Target, Spore coat protein U domain-containing protein from Nostocaceae: MLRRSLLACVAMLASTAGFAGAASADTADTATVTFSGSIPGVCRFDNATGSGSLASYSSDYYLLAYPGLGGTMPTLNVTCNAPGSVSIGATTPSASNPVATSVYAGFNNGSYIDSNPVYVEAGSTVPVSVGMYATNQDGGTLPSGNYEYTVTLTAAGN

Binder, the starting minibinder: SEEEKWEKKFEELAEILKKVLKMIDTMDEEAKEELVEIAKAIIPLLHKRKYLRKSEAYQELKHAIQIVLFAIGEETENEDIKEKVKEYLKELNQ

Predicted starting complex, target first:
């Protein structure tokens, strides 16, 4: 039904050439030009940096920024124009830290921290909050002094 | 090998603890105390196998113990359980 109507429409378009033109239906020449371009998939942080603070926990056995226990966890917003993710990279201790420490850094999920990637939907903005905890690598308490760590985050689009 | 057997055990324990972590907010205080004692009972296994401490499985189990104890210490209203949590966290890091 609908295809018979389309054939009639095609025939009427051809009739702009009339019967006199039908003897040479392909007298016109055509060329096709193609334009192409792309918009890359990207994720971006709203700020290049964030900062938090560490608090002592369990009689100086821990320094942490952790849900419900102490410290402050920085939050950055991530916006992706395509499906993407945010991941935790390496944690770098300051060379001025009093001792070598074992460190775990992760994304705050409201209850605990987890180093698994955070997935971001296309067109979405997602807050990521980062926590950590550190212990003396050799065991025992953390000695007095100043401690600093840098946690690198990576946002990548697909 | 014996090392692979222990690493597999560490993985299994870590997985169990992470599943239980999601249930802590629904536990009564007796269940929280039982979980604290379970986490405590795992600590000697790690200490006896410190030669595996660089393995991913060892560190994942240690992490799982810590986040379970952190969660109970925050959630519990019982000060004795809060003190046990801190004591066991100290033991883990000696």

The structures and the binding outcomes below are all computed; nothing here has been measured at the bench.

The modelled site on the target is rich in tyrosine. Tyr57, Tyr61, Tyr62, Tyr104 and Tyr133 lie in strands, while Tyr66 and Tyr112 lie in loops, with Leu69, Ser58 and Gly140 among their neighbours. Tyrosine offers both an aromatic ring to pack against and a hydroxyl group for hydrogen bonds.

The starting binder meets this surface mainly with helices 3 and 4. On helix 3, His63 hydrogen-bonds to target Tyr104 and Tyr133, Gln66 does the same with Tyr62 and Tyr133, Phe70 packs among Tyr57, Tyr62, Tyr66, Leu69 and Tyr133, and Glu74 lies against Gly68 and Leu69. On helix 4, Leu89 packs on Tyr57 and Tyr62, Lys90 reaches Ser59 and Tyr61, and Asn93 bonds to Tyr62 and, backbone to backbone, to Gly140. Helix 1 adds Leu21, which packs on Tyr112. Each design below is compared with the reference, meaning the best design so far.

## Design 1: position 22

Binder Lys22 is on helix 1. What happens when p.Lys22Arg replaces one long, positively charged side chain with another?

Prediction: The design comes out level with the reference, which stays as it was. Lys22 makes only slight contact with target Tyr112, and Arg22 does no more. Charge is kept and little contact is at stake, which probably explains the small effect.

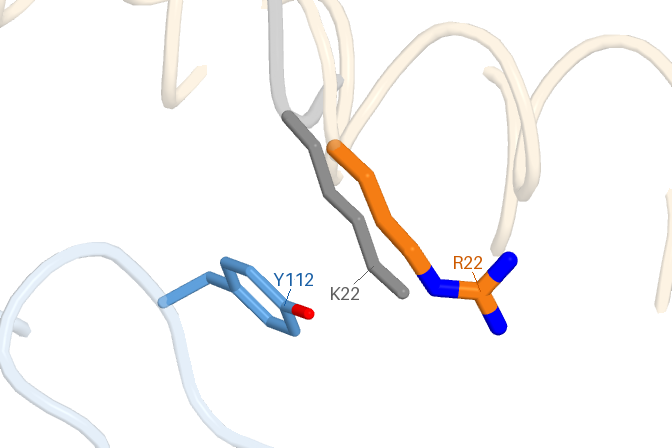
Close-up of p.Lys22Arg near target Tyr112, with the old side chain gray, the new one orange and the target's residue blue. Only one of the repeated predictions is pictured each time, with dashes for its possible hydrogen bonds; the text goes by what most predictions agree on, which may be fewer bonds.

## Design 2: positions 22, 89 and 93

Three substitutions arrive together: p.Lys22Glu on helix 1, and p.Leu89Ile and p.Asn93Asp on helix 4. Two of them add negative charge. How does the set fare?

Prediction: Far behind the reference, so none of the three is kept. In the reference, Leu89 packs on target Tyr57 and Tyr62, while Asn93 bonds to Tyr62, packs on Thr135 and pairs through its backbone with Gly140. The model finds no reliable placement for the new design, so its contacts can't be read. The altered charge may contribute, but the three effects can't be separated.

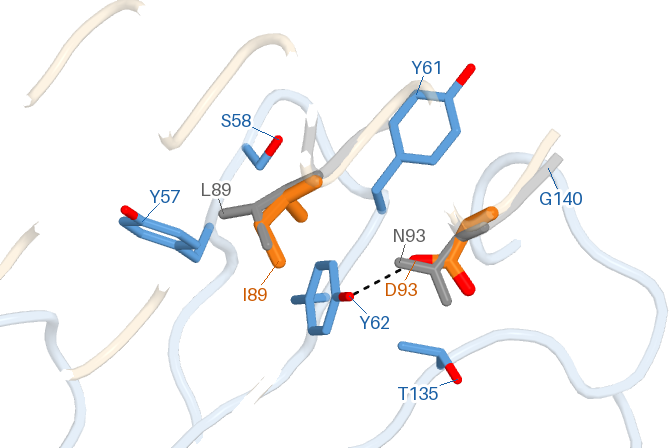
Close-up of p.Asn93Asp and p.Leu89Ile with target Tyr57, Ser58, Tyr61, Tyr62, Thr135 and Gly140.

## Design 3: positions 63 and 66

On helix 3, p.His63Gln swaps an aromatic ring for an amide, and p.Gln66Lys swaps an amide for a positive charge. Does the pair help?

Prediction: This design falls far behind, and the reference is unchanged. Both original residues hydrogen-bond to and pack on target tyrosines: His63 on Tyr104 and Tyr133, Gln66 on Tyr62 and Tyr133. With both replaced, no trustworthy pose emerges. Losing the histidine ring and adding a charge among aromatic rings could each plausibly hurt, and nothing here tells them apart.

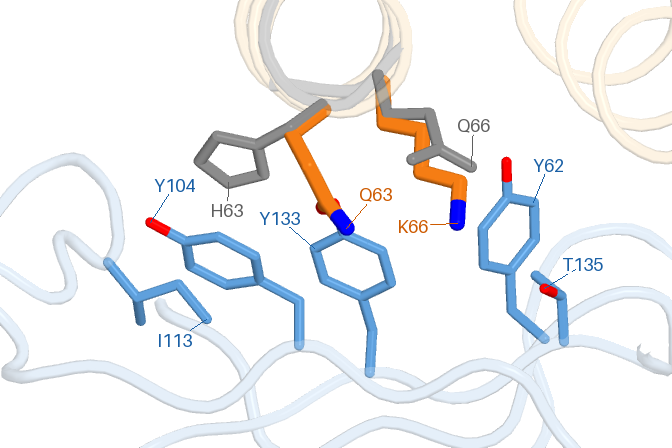
Close-up of p.His63Gln and p.Gln66Lys, laid onto the earlier design's pose, with target Tyr62, Tyr104, Ile113, Tyr133 and Thr135.

## Design 4: positions 63 and 67

Helix 3 now receives two phenylalanines, p.His63Phe and p.Ile67Phe. Is more aromatic surface useful against so many tyrosines?

Prediction: Again the result is far behind, and the reference stands. His63 supplies both packing and hydrogen bonds to target Tyr104 and Tyr133, whereas Ile67 only grazes Tyr66 and Tyr112. Phenylalanine can pack but can't hydrogen-bond through its side chain, so lost polarity at 63 is one possible reason. The added bulk at 67 is another, and the model offers no dependable pose to decide between them.

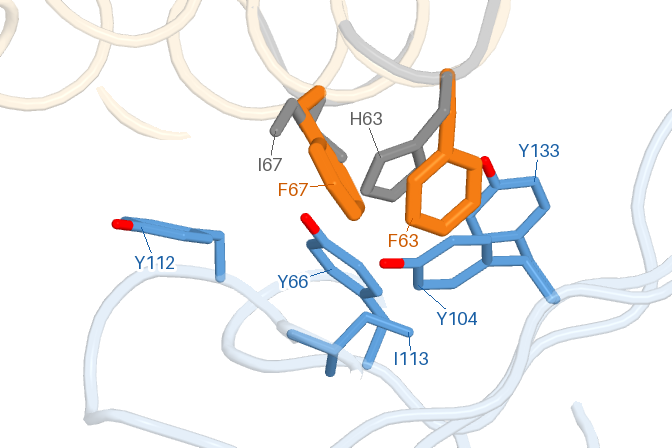
Close-up of p.His63Phe and p.Ile67Phe, laid onto the earlier design's pose, with target Tyr66, Tyr104, Tyr112, Ile113 and Tyr133.

## Design 5: position 66

Gln66, on helix 3, is changed alone this time. What does the shorter p.Gln66Thr do?

Prediction: It comes out ahead, and Thr66 enters the reference. The side chain gives up the hydrogen bonds to target Tyr62 and Tyr133 but still packs on both. Elsewhere, Phe70 gains packing on Leu64, and the backbones of Gln59 and Leu89 gain hydrogen bonds to Tyr104 and Tyr62, while His63 loses its bond to Tyr104. A smaller side chain may let the surroundings fit better, enough to outweigh the lost bonds.

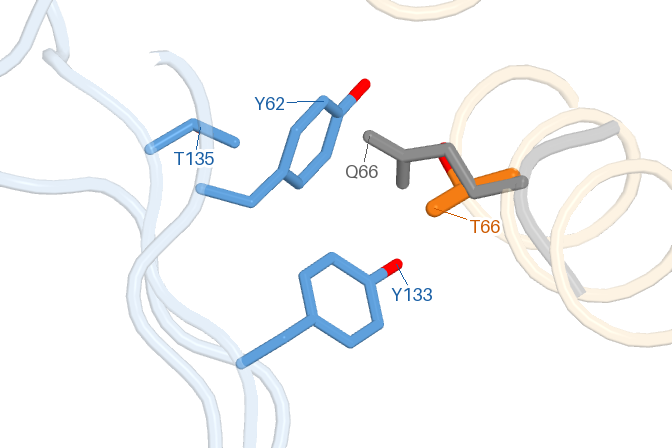
Close-up of p.Gln66Thr with target Tyr62, Tyr133 and Thr135.

## Design 6: positions 67, 73 and 74

Three helix 3 substitutions come together: p.Ile67Glu puts a charge in place of a greasy side chain, p.Gly73Ala adds a methyl group, and p.Glu74Met does the reverse of the first. What is the net effect?

Prediction: Ahead of the reference, so all three are carried forward. Ile67 had barely met the target; Glu67 hydrogen-bonds to target Tyr66 and to the backbone of Ile113. Ala73 lightly touches Tyr57 and Leu69, where Gly73 had no steady contact. Met74 packs on Tyr66, Pro67, Leu69 and Ser111, a wider patch than Glu74 covered. The new side chains seem to match their surroundings in polarity, though the gain can't be assigned to any one of them.

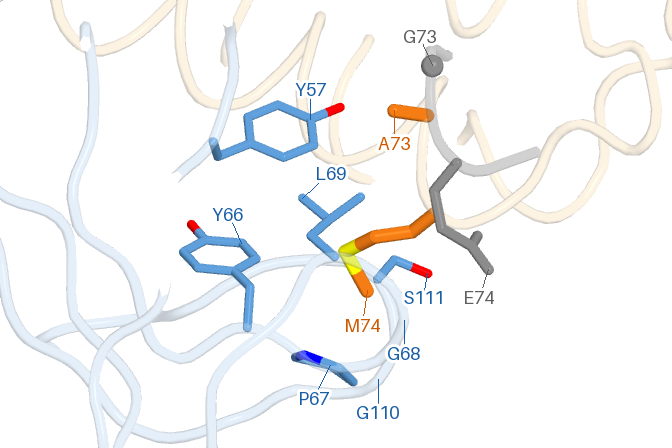
Close-up of p.Glu74Met and p.Gly73Ala with target Tyr57, Tyr66, Pro67, Gly68, Leu69, Gly110 and Ser111.

## Design 7: positions 75 and 85

On helix 3, p.Glu75Tyr trades a charge for a large aromatic ring; on helix 4, p.Val85Pro introduces proline. Where does this leave the design?

Prediction: Behind, and neither substitution is kept. Tyr75 looks productive by itself: it keeps the hydrogen bond to target Ser111, adds one to the backbone of Gly110 and packs on Ser111. Yet Met74 loses its packing on Tyr66 and Leu69, and Lys22 its packing on Tyr112. Pro85 gives up a faint touch on Tyr57. Proline commonly disturbs helices, which may matter here, but the two effects remain entangled.

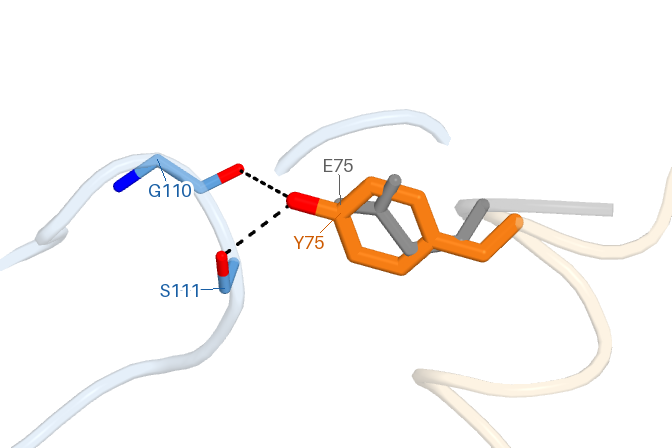
Close-up of p.Glu75Tyr with target Gly110 and Ser111.

## Design 8: positions 73 and 90

Next, p.Ala73Leu enlarges a small helix 3 side chain, and p.Lys90Met removes a charge from helix 4. Do two greasier residues improve the match?

Prediction: The pair comes out behind, leaving the reference as it was. Leu73 touches target Tyr57 and Leu69 no more firmly than Ala73 did. Met90 keeps packing on Tyr61 but leaves Ser58 and Ser59. New polar contacts appear, including a salt bridge from Arg53 to Asp138, while His63 loses packing on Tyr133 and Thr66 on Tyr62. Extra bulk at 73 may unsettle those neighbours, but this design alone can't separate the two substitutions.

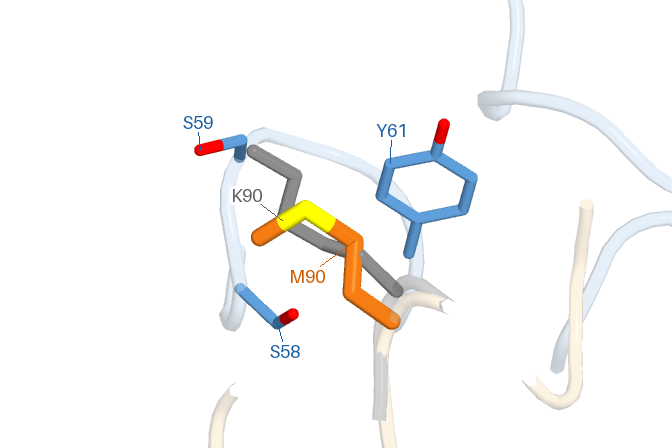
Close-up of p.Lys90Met with target Ser58, Ser59 and Tyr61.

## Design 9: positions 75 and 89

Here p.Glu75Gln removes a charge on helix 3 while keeping the side chain's length, and p.Leu89Ala trims a large residue on helix 4. What is the result?

Prediction: It comes out ahead, and both substitutions join the reference. Gln75 hydrogen-bonds to the backbone of target Ser111 and packs on that residue, where Glu75 made only a hydrogen bond. Ala89 loses the packing on Tyr57 but retains its contact with Tyr62, including the bond made by its own backbone. Ala73 now packs on Leu69, and Met74 on Tyr112. The smaller residue at 89 may ease the fit, though credit belongs to the pair.

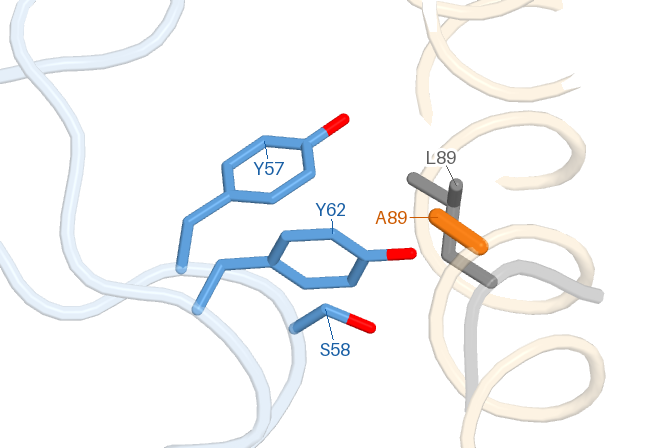
Close-up of p.Leu89Ala with target Tyr57, Ser58 and Tyr62.

## Design 10: position 25

Asp25 is on helix 1. Does p.Asp25Tyr, with its large ring, find something to hold?

Prediction: No real difference from the reference, which is retained. Asp25 brushes target Ser111, and Tyr25 does the same. The larger side chain brings no firmer contact, in keeping with the level result.

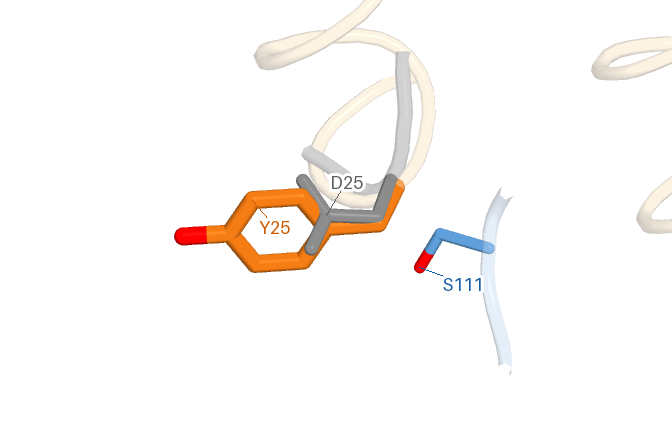
Close-up of p.Asp25Tyr with target Ser111.

## Design 11: position 93

On helix 4, p.Asn93Gln keeps the amide but lengthens the side chain. Does the extra reach matter?

Prediction: The two designs are about even, so Asn93 stays. Gln93 exchanges the hydrogen bond to target Tyr62 for packing on that residue and a bond to the backbone of Asn136. Packing on Tyr61 and Thr135 persists, as does the backbone pairing with Gly140, and Gln94 gains a bond to Tyr61. With the amide preserved, gains and losses appear to balance.

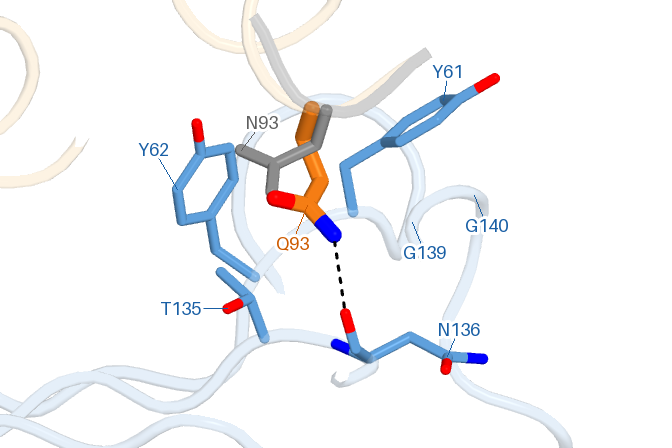
Close-up of p.Asn93Gln with target Tyr61, Tyr62, Thr135, Asn136, Gly139 and Gly140.

## Design 12: position 59

Gln59 lies on helix 3. What does p.Gln59Asn, the same amide on a shorter side chain, change?

Prediction: Nothing that separates it from the reference, which remains in place. Neither Gln59 nor Asn59 holds a steady contact with the target in these models, so a similar outcome is unsurprising.

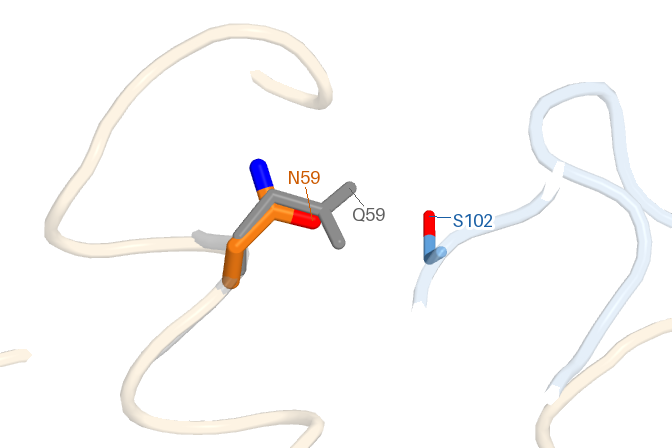
Close-up of p.Gln59Asn with target Ser102.

## Design 13: positions 67, 71 and 94

Three substitutions come at once: p.Glu67Lys reverses a charge on helix 3, p.Ala71Ile adds bulk on the same helix, and p.Gln94Tyr places a ring in the loop after helix 4. How do they do together?

Prediction: Far behind, and all three are dropped. In the current reference, Glu67 hydrogen-bonds to and packs on target Tyr104. Lys67 instead forms a salt bridge with Asp114 and packs on Tyr112. Ile71 also packs on Tyr112, and Tyr94 stays on Tyr61 as Gln94 did. Meanwhile, Leu21 loses Tyr112, Ala73 loses Leu69 and Met74 loses Tyr66. The reversed charge may be costly, but these mixed contacts don't fully explain so large a drop.

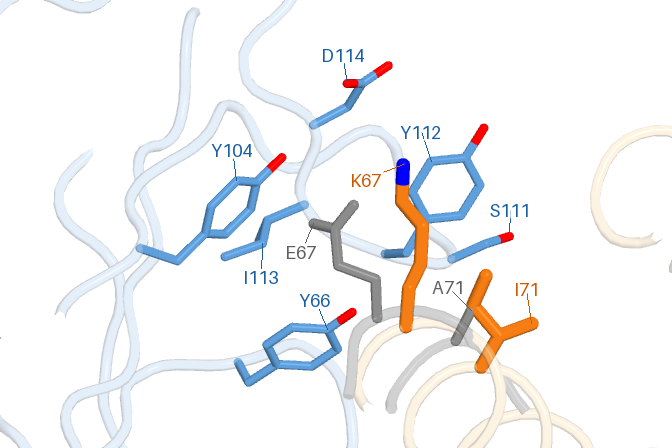
Close-up of p.Glu67Lys and p.Ala71Ile with target Tyr66, Tyr104, Ser111, Tyr112, Ile113 and Asp114.

## Design 14: position 73

Now p.Ala73Leu is tested by itself on helix 3, against the current reference. Does the larger side chain pay off?

Prediction: The design comes out behind, and Ala73 is kept. Both residues pack on target Leu69, so leucine adds no new partner. Around it, His63 loses its hydrogen bond to Tyr133, and Met74 leaves Tyr66 and Tyr112, despite new polar contacts from Asp25, Gln59 and Arg53. Leucine's extra size probably disturbs its neighbours. The substitution is unfavorable here even without a change at position 90.

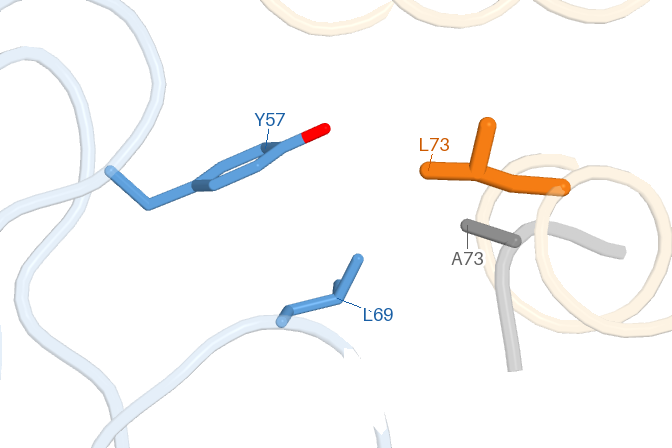
Close-up of p.Ala73Leu with target Tyr57 and Leu69.

## Design 15: positions 22, 70 and 73

This set combines p.Lys22Met on helix 1 with p.Phe70His and p.Ala73Gly on helix 3. What follows from a greasier 22, a more polar ring at 70 and a bare 73?

Prediction: A result far behind the reference, which is unchanged. Phe70 packs on target Tyr57, Tyr62, Leu64, Tyr66, Leu69 and Tyr133; His70 gives up Tyr57 and Leu64. Gly73 only grazes Leu69, and Met22 touches Tyr112 as lightly as lysine did. A smaller, more polar ring may suit this greasy, aromatic patch less well, a likely but unisolated part of the loss.

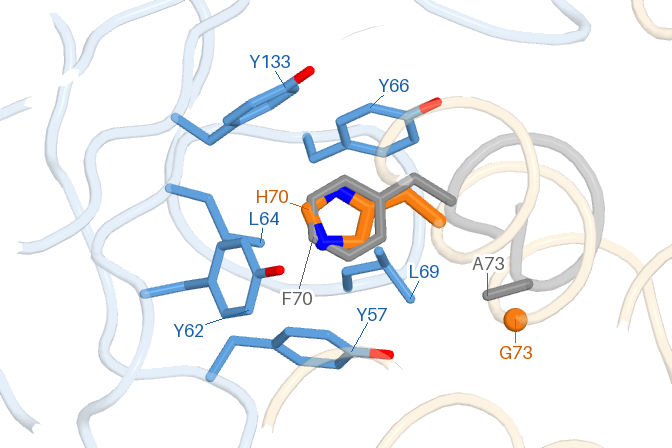
Close-up of p.Phe70His and p.Ala73Gly with target Tyr57, Tyr62, Leu64, Tyr66, Leu69 and Tyr133.

## Design 16: position 22

On helix 1, p.Lys22Ile replaces a charged side chain with a greasy, branched one. Does the change register?

Prediction: It comes out on a par with the reference, and Lys22 remains. Isoleucine, like lysine, makes only passing contact with target Tyr112, which fits a position of little influence.

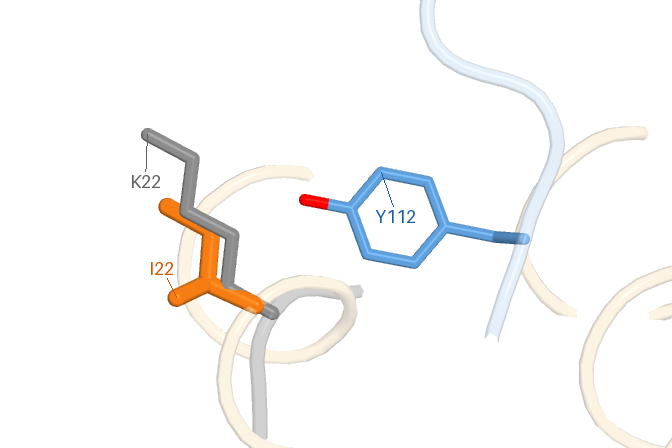
Close-up of p.Lys22Ile with target Tyr112.

## The overall best

The best design is the one reached at Design 9. It carries p.Gln66Thr, p.Ile67Glu, p.Gly73Ala, p.Glu74Met, p.Glu75Gln and p.Leu89Ala, and comes out far ahead of the starting binder in the prediction.

Binder, the overall best design: SEEEKWEKKFEELAEILKKVLKMIDTMDEEAKEELVEIAKAIIPLLHKRKYLRKSEAYQELKHAITEVLFAIAMQTENEDIKEKVKEYAKELNQ

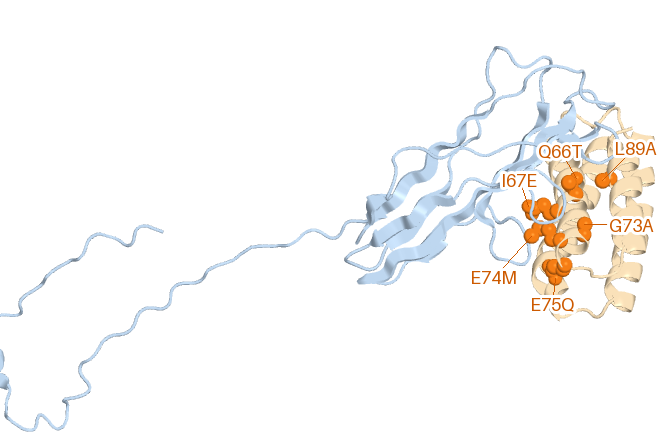
The whole final complex, with the target pale blue, the binder pale orange and the side chains that differ from the start shown as orange spheres.

## What this target wants from a binder

The predictions favor a helix 3 that mixes aromatic, greasy and polar side chains. Phe70 is its broadest contact, and a large greasy ring looks right there, although histidine was tried only in company. His63 packs on Tyr133 and hydrogen-bonds to it; both designs that replaced it fell far behind, each with a second change. Position 66 favors a small threonine, the clearest single gain.

Glutamate at 67, methionine at 74 and glutamine at 75 all belong to winning sets, so their separate worth is unproven. Position 73 favors alanine, since leucine alone came out behind. On helix 4, alanine at 89 appears sufficient, and an amide at 93 works at either length.

Substitutions at 22, 25 and 59 that were tried alone made little difference. The patterns to avoid are extra bulk at 73 and, more tentatively, positive charge at 66 or 67, loss of the histidine at 63, and proline at 85.